Interviewer: The starting design is an antibody Fv: VH: EVQLVQSGAEVKKPGESLKISCKGSGYTFTDHWIGWVRQMPGKGLEWMGIINPRNSDTRYSPSFQGQVTISADKSITTAYLQWSSLKASDTAMYYCARAPFPYVLNYWGQGTLVTVSS VL: DIVMTQTPLSSPVTLGQPASISCRSSQSVDGEYDDVYLSWLQQRPGQPPRLLIYDASNRLSGVPDRFSGSGAGTDFTLKISRVEAEDVGVYYCMQTLQFPLTFGGGTKVEIK

Its target is 2,4-dihydroxyhept-2-ene-1,7-dioic acid aldolase from Alphaproteobacteria: MQEATTHFATDDGQKYLTQLCKHFAHKIDVEQTGDRAELRFSCGTGYLQATPDGLSIRARSPGEADLDDTKSVIESHLLRFAFREEPGSLHWQAAG

Predicted starting complex, target first:
Amino acid sequence: MQEATTHFATDDGQKYLTQLCKHFAHKIDVEQTGDRAELRFSCGTGYLQATPDGLSIRARSPGEADLDDTKSVIESHLLRFAFREEPGSLHWQAAG
Amino acid sequence: EVQLVQSGAEVKKPGESLKISCKGSGYTFTDHWIGWVRQMPGKGLEWMGIINPRNSDTRYSPSFQGQVTISADKSITTAYLQWSSLKASDTAMYYCARAPFPYVLNYWGQGTLVTVSS
Amino acid sequence: DIVMTQTPLSSPVTLGQPASISCRSSQSVDGEYDDVYLSWLQQRPGQPPRLLIYDASNRLSGVPDRFSGSGAGTDFTLKISRVEAEDVGVYYCMQTLQFPLTFGGGTKVEIK
Repeated sequence: MQEATTHFATDDGQKYLTQLCKHFAHKIDVEQTGDRAELRFSCGTGYLQATPDGLSIRARSPGEADLDDTKSVIESHLLRFAFREEPGSLHWQAAG
Repeated sequence: EVQLVQSGAEVKKPGESLKISCKGSGYTFTDHWIGWVRQMPGKGLEWMGIINPRNSDTRYSPSFQGQVTISADKSITTAYLQWSSLKASDTAMYYCARAPFPYVLNYWGQGTLVTVSS
Repeated sequence: DIVMTQTPLSSPVTLGQPASISCRSSQSVDGEYDDVYLSWLQQRPGQPPRLLIYDASNRLSGVPDRFSGSGAGTDFTLKISRVEAEDVGVYYCMQTLQFPLTFGGGTKVEIK
């Protein structure tokens, strides 16, 4: 399994967490408990946590190509929901 | 304040080379893609291509693949559009635009008019 | 390539009256997860384009609420509820689902 992590700085972390969960709920297996969520895509799983300073994301997948897909789907949707904040691309770091 | 400032108007002859620039300021340059859009006189908008300045990942419209080069120099927060040999049909206004991901152009430069005539 | 077809080509409108602009795509611009990848741009005379609406219906901050977008799949509409003098210009739809990104041909809104 390969992993990567990122953090999106925002005052609205919980709002975006809820929006992501609602958006995907009809398409994938979504589990939300308060300020945490798991988004279970066919390519991998996103583990999301809202904090006061933003939204922390961990992507986990069997291989590099699947990890890129998992990162891409989460990032593109988060940035789309946060478009009014004019966000930039996320900075992903490999987790060992 | 986010700004994209493009280089000035160009008057060129067919066969000449040209490199026009788009300088971004007021944001983290490597966090956003820069796209290029052509508008021929009296015509609509045409997407030419886009670059991610962080890693130079570059995607071209098939109509412009091999016709232009898109590049970026992140040390001076500048993207470029370049021709090796201009044609009269390259006469147009050229815009750069910023996107947080490759498919939404939310800030636009003022445009660079390129005139190519014998 | 996804072909974007706009109608009408020109929309002369009496000041204060509504305008409606149609955009039709050659294939669905809904993404894998039912997202809609359609934007509307405004280009005032002599100015660069300006993004008004993304995701078919989401107005950017600072865009007056007389502008509204709707639609999904292949059929989209931009409405201006009461046209003002500053709304004169050319409006473009743009699909952002896949490369190459493609624009509609534009609709000129003008005061008659």

How do they fit together?

Designer: Every structure and binding effect here is computed, with no assay behind it. Numbering is sequential along each chain. HC and LC mark the antibody's heavy and light chains, and unmarked residues are the target's.

The first two HC loops meet the loop from P87 to H91. Both chains surround the helical F83, LC aspartates pair with K27 and R80, and LC Y33 lies against a patch including F24, F41 and V73. This design is our reference until a variant outranks it.

Interviewer: HC Y103 rests against S76, and LC Y54 against F83. Does predicted binding get worse or better with HC Y103V plus LC Y54K?

Designer: Far worse, with no reliable pose. Losing aromatic packing and bringing lysine near R80 could both hurt.

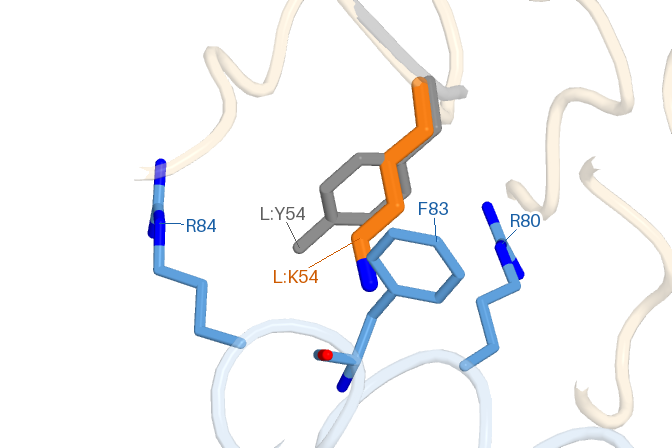
LC Y54K is overlaid on the reference pose near R80, F83 and R84, with the old side chain gray, the new orange and the target blue. These views use one predicted model apiece and draw its polar contacts as dashes; the discussion ignores those that don't recur across predictions.

Interviewer: HC D31 hydrogen-bonds to S89 and H91, and HC H32 to the P87 backbone. Would HC D31N with HC H32A be an upgrade?

Designer: No, a large predicted downgrade. The placement becomes uncertain, perhaps because that hydrogen-bond network weakens.

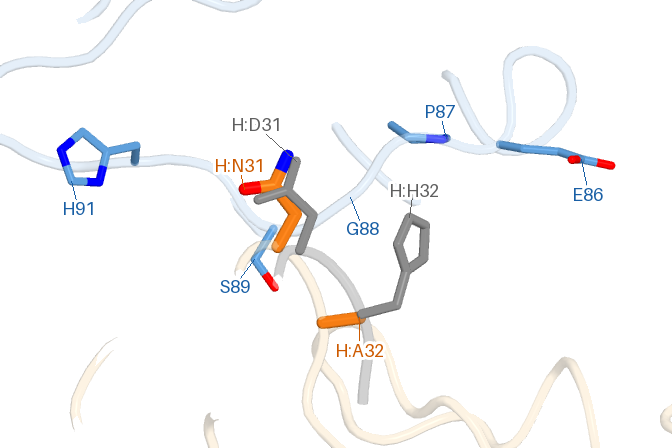
HC D31N and HC H32A appear beside P87, G88, S89 and H91.

Interviewer: HC R98 only grazes E86. Is modelled binding lower or higher after HC R98T?

Designer: Lower, and the pose is unresolved. Threonine may forfeit a useful attraction between opposite charges.

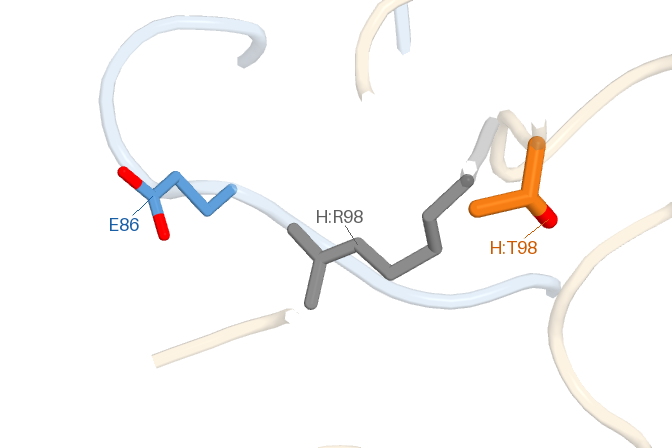
HC R98T is shown with E86.

Interviewer: HC V104 sits against F83, while LC E32 brushes K27. How would you classify HC V104M with LC E32W?

Designer: Predicted binding is greatly decreased, with no dependable pose. Either larger side chain might crowd the interface.

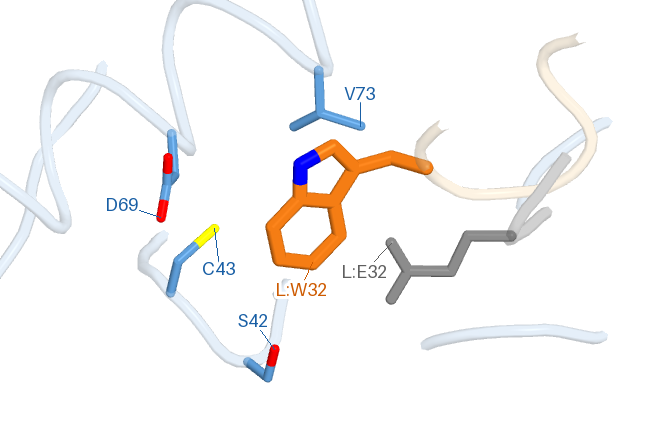
LC E32W appears with S42, C43, D69 and V73.

Interviewer: HC W33 hardly reaches S89, which the backbone of HC P100 hydrogen-bonds. Is binding gained or reduced with HC W33K and HC P100W?

Designer: Reduced, in the prediction. No clear pose emerges; removing one bulky ring and adding another may distort the loops.

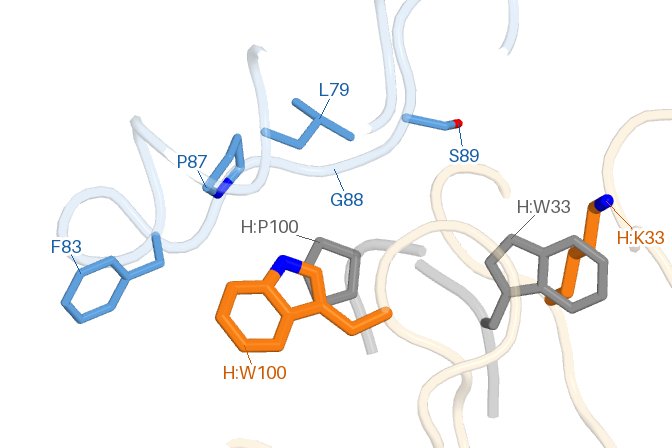
HC P100W and HC W33K are shown near L79, F83 and S89.

Interviewer: LC D35 hydrogen-bonds to H77 and forms a salt bridge with R80. Is LC D35W worse or better when paired with HC D31N, at the S89 and H91 contact?

Designer: Far worse, the prediction says, without a trustworthy pose. Both remove a negative charge from a polar contact, and I can't separate their effects.

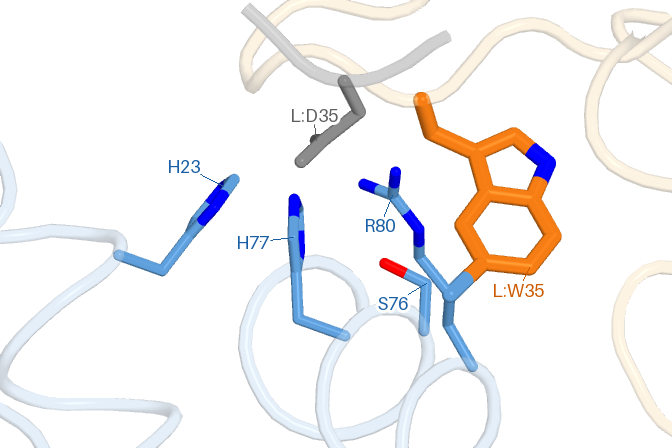
LC D35W appears beside H23, S76, H77 and R80.

Interviewer: Suppose HC H32L alone replaces the histidine touching P87 and G88. An upgrade?

Designer: No, a computed downgrade, with uncertain placement. Leucine's side chain cannot hydrogen-bond to the P87 backbone, which probably matters.

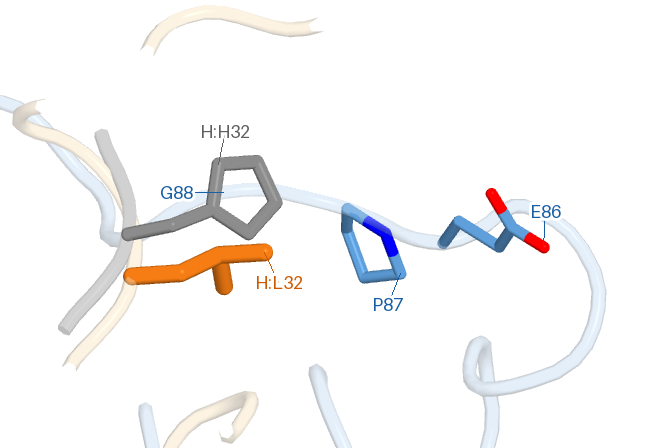
HC H32L is shown with E86, P87 and G88.

Interviewer: LC Y33 contacts F24, K27, F41, V73 and H77, and its backbone bonds to H23. Is expected binding lower or higher after LC Y33W?

Designer: Essentially the same, so tyrosine stays. Tryptophan keeps those contacts and adds I28, while some packing elsewhere is lost. This largely hydrophobic patch seems to accept either ring.

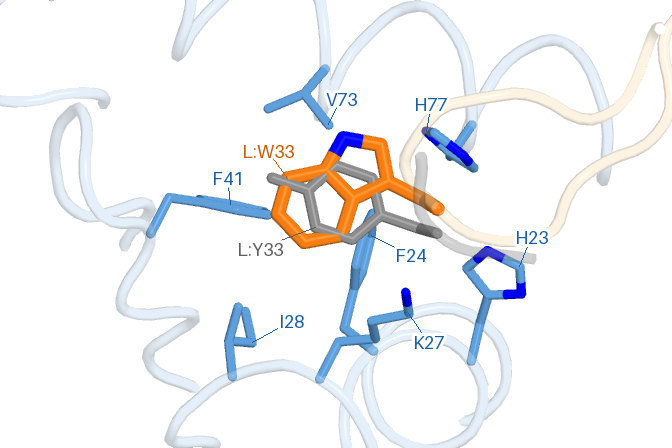
LC Y33W appears among F24, K27, I28, F41 and V73.

Interviewer: LC D55 forms a salt bridge with R80, and LC S61 skims R84. Classify LC D55F with LC S61D.

Designer: Predicted binding is sharply decreased, and no pose is convincing. The missing salt bridge is a plausible cause, though either mutation could contribute.

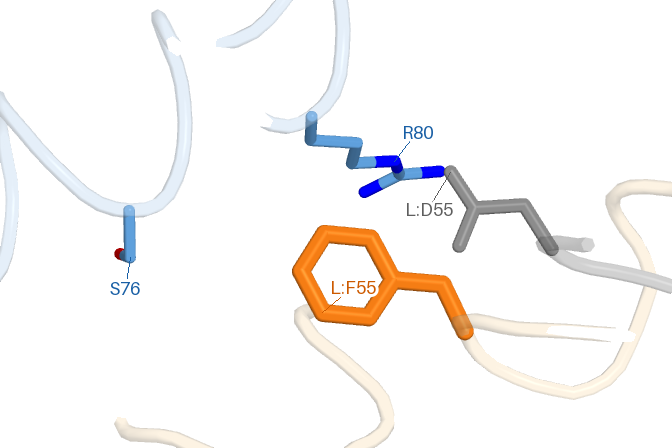
LC D55F is shown beside S76 and R80.

Interviewer: HC R54 hydrogen-bonds to H91 and the backbones of S89 and L90. LC V36 just reaches R80. Is binding gained or reduced with HC R54K and LC V36L?

Designer: Greatly reduced, as modelled, with no settled pose. Lysine probably cannot reproduce arginine's spread of hydrogen bonds, and leucine may also fit poorly.

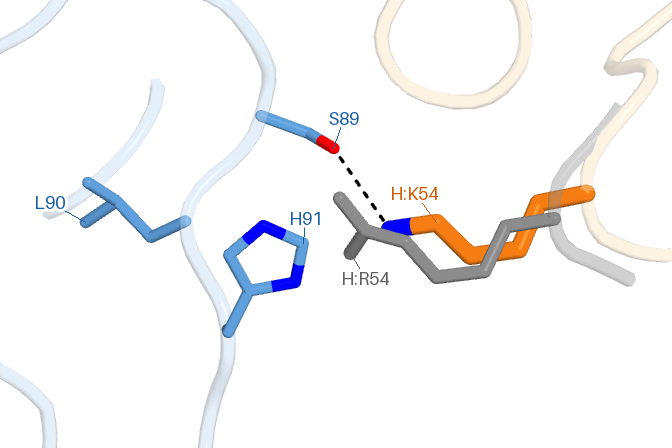
HC R54K appears with S89, L90 and H91.

Interviewer: Does binding get worse or better with HC P100Q, replacing the proline whose backbone bonds to S89?

Designer: Far better, by prediction, and this becomes the reference. Glutamine gives up that bond, hydrogen-bonds to the F83 backbone and lies against E86. The LC V36 backbone also gains a bond to R80, though some packing on F83 and R80 goes. A flexible amide likely reaches a partner that proline cannot.

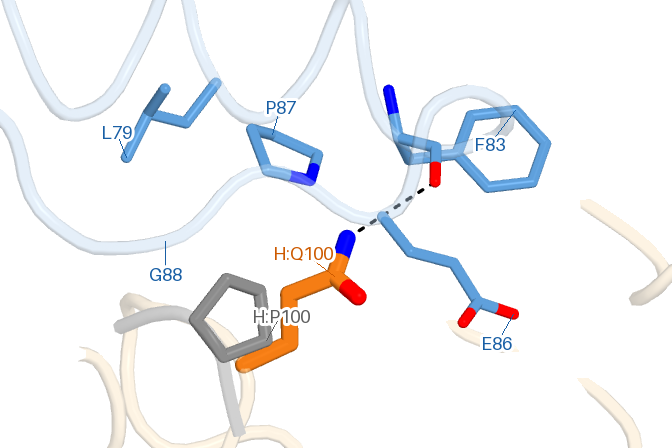
HC P100Q is shown near L79, F83, E86 and P87.

Interviewer: Neither HC L105 nor LC D30 consistently touches the target. Would HC L105F with LC D30E be an upgrade?

Designer: Yes, a predicted upgrade, and both join the reference. Neither new residue makes a lasting contact, and LC D34 loses packing against K27, so the contacts don't explain the gain.

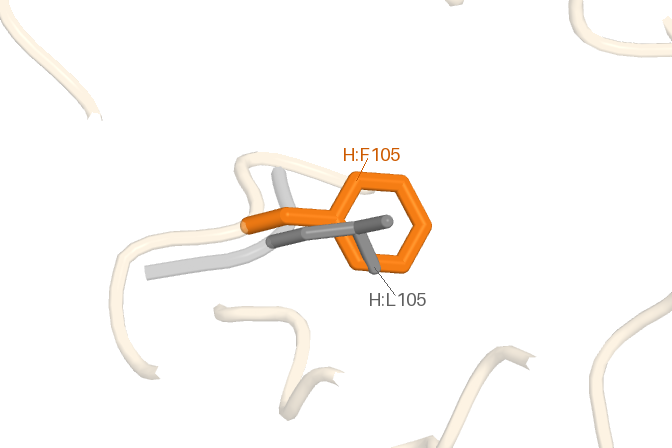
HC L105F is shown with no target residue close enough to draw.

Interviewer: HC R54 holds S89 through H91, and LC L60 leans on F83. Is computed binding lower or higher after HC R54T and LC L60D?

Designer: Lower. Threonine loses hold of the loop, aspartate only grazes F83 and R84, and HC D31 loses bonds to S89 and H91. Threonine is probably too short, and a carboxylate a poor partner for a phenyl ring.

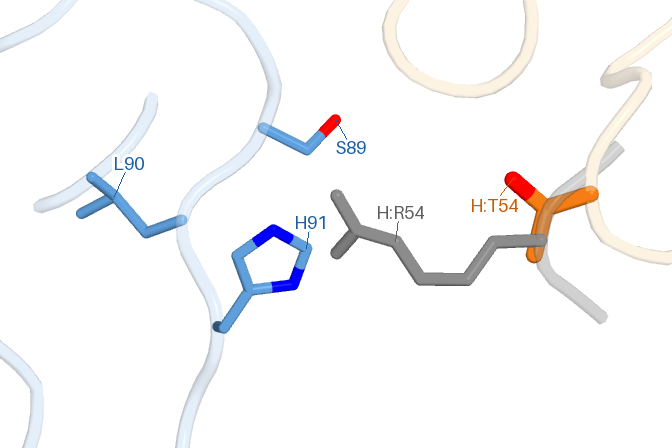
HC R54T appears beside S89, L90 and H91.

Interviewer: In the current reference, HC N106 touches F83, while LC D35 bonds to H77 and pairs with R80. How do you classify HC N106L with LC D35Q?

Designer: Predicted binding is increased, and both carry forward. Leucine rests against E86, and glutamine against H77 and R80 without the old polar bonds. R80 gains a hydrogen bond with the HC P102 backbone and contact with LC Y54. Better overall fit may outweigh the lost salt bridge, but neither mutation earns the credit alone.

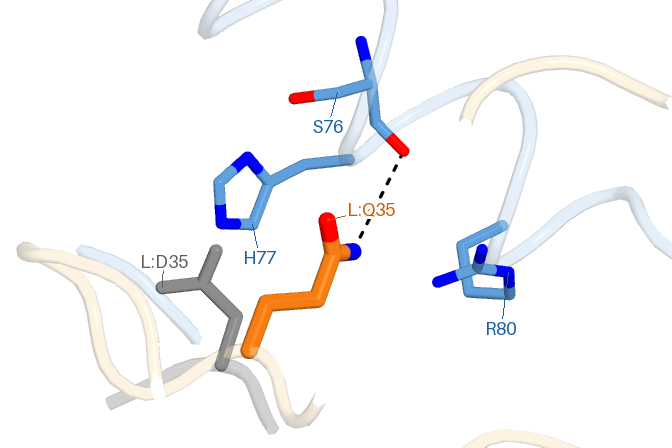
LC D35Q is shown with S76, H77 and R80.

Interviewer: HC F101 now lies along E75, S76 and L79, and LC Q35 against H77 and R80. Is binding gained or reduced with HC F101H and LC Q35D?

Designer: Neither; the prediction is about unchanged, so the reference stays. Histidine keeps E75 and L79, and aspartate keeps H77. Gains elsewhere, including HC L106 against F83, may offset losses such as the HC P102 bond to R80.

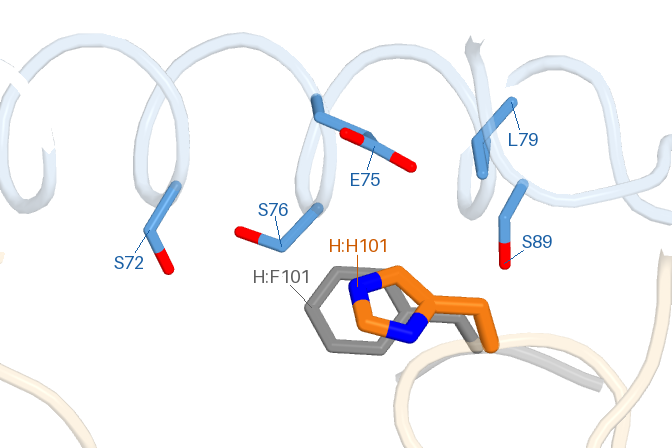
HC F101H appears near E75, S76 and L79.

Interviewer: Which design ranks highest overall?

Designer: The one with HC P100Q, HC L105F, HC N106L, LC D30E and LC D35Q, which has a confidently modelled interface and is predicted to bind far better than the start: VH: EVQLVQSGAEVKKPGESLKISCKGSGYTFTDHWIGWVRQMPGKGLEWMGIINPRNSDTRYSPSFQGQVTISADKSITTAYLQWSSLKASDTAMYYCARAQFPYVFLYWGQGTLVTVSS VL: DIVMTQTPLSSPVTLGQPASISCRSSQSVEGEYDQVYLSWLQQRPGQPPRLLIYDASNRLSGVPDRFSGSGAGTDFTLKISRVEAEDVGVYYCMQTLQFPLTFGGGTKVEIK

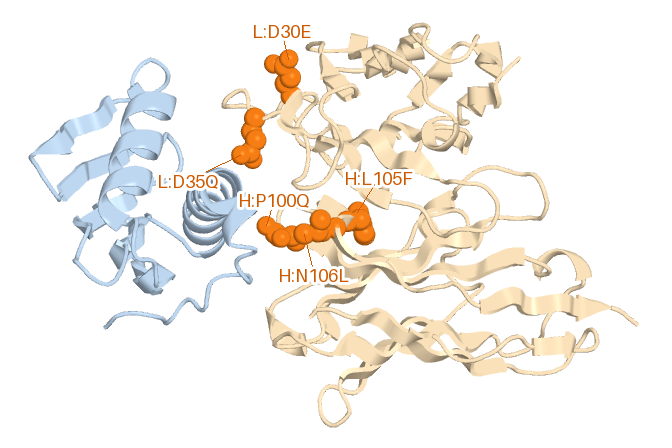
The final complex shows the target in pale blue, the binder in pale orange and side chains differing from the start as orange spheres.

Interviewer: What does this target want from a binder?

Designer: The predictions favor hydrogen bonds to its backbone, from HC Q100 at F83 and from HC D31 and HC R54 around S89. They favor hydrophobic cover for F83 from HC V104, LC Y54 and LC L60, and a large aromatic at LC 33. Opposite charges line up too: HC R98 with E86, LC D34 with K27, and LC D55 with R80. LC 35 accepts glutamine or aspartate.

They argue against HC H32L and HC R98T. Less certainly, since these mutations came in pairs, they also discourage replacing HC R54, putting charges beside F83, and swapping the polar residues facing R80 for bulky rings.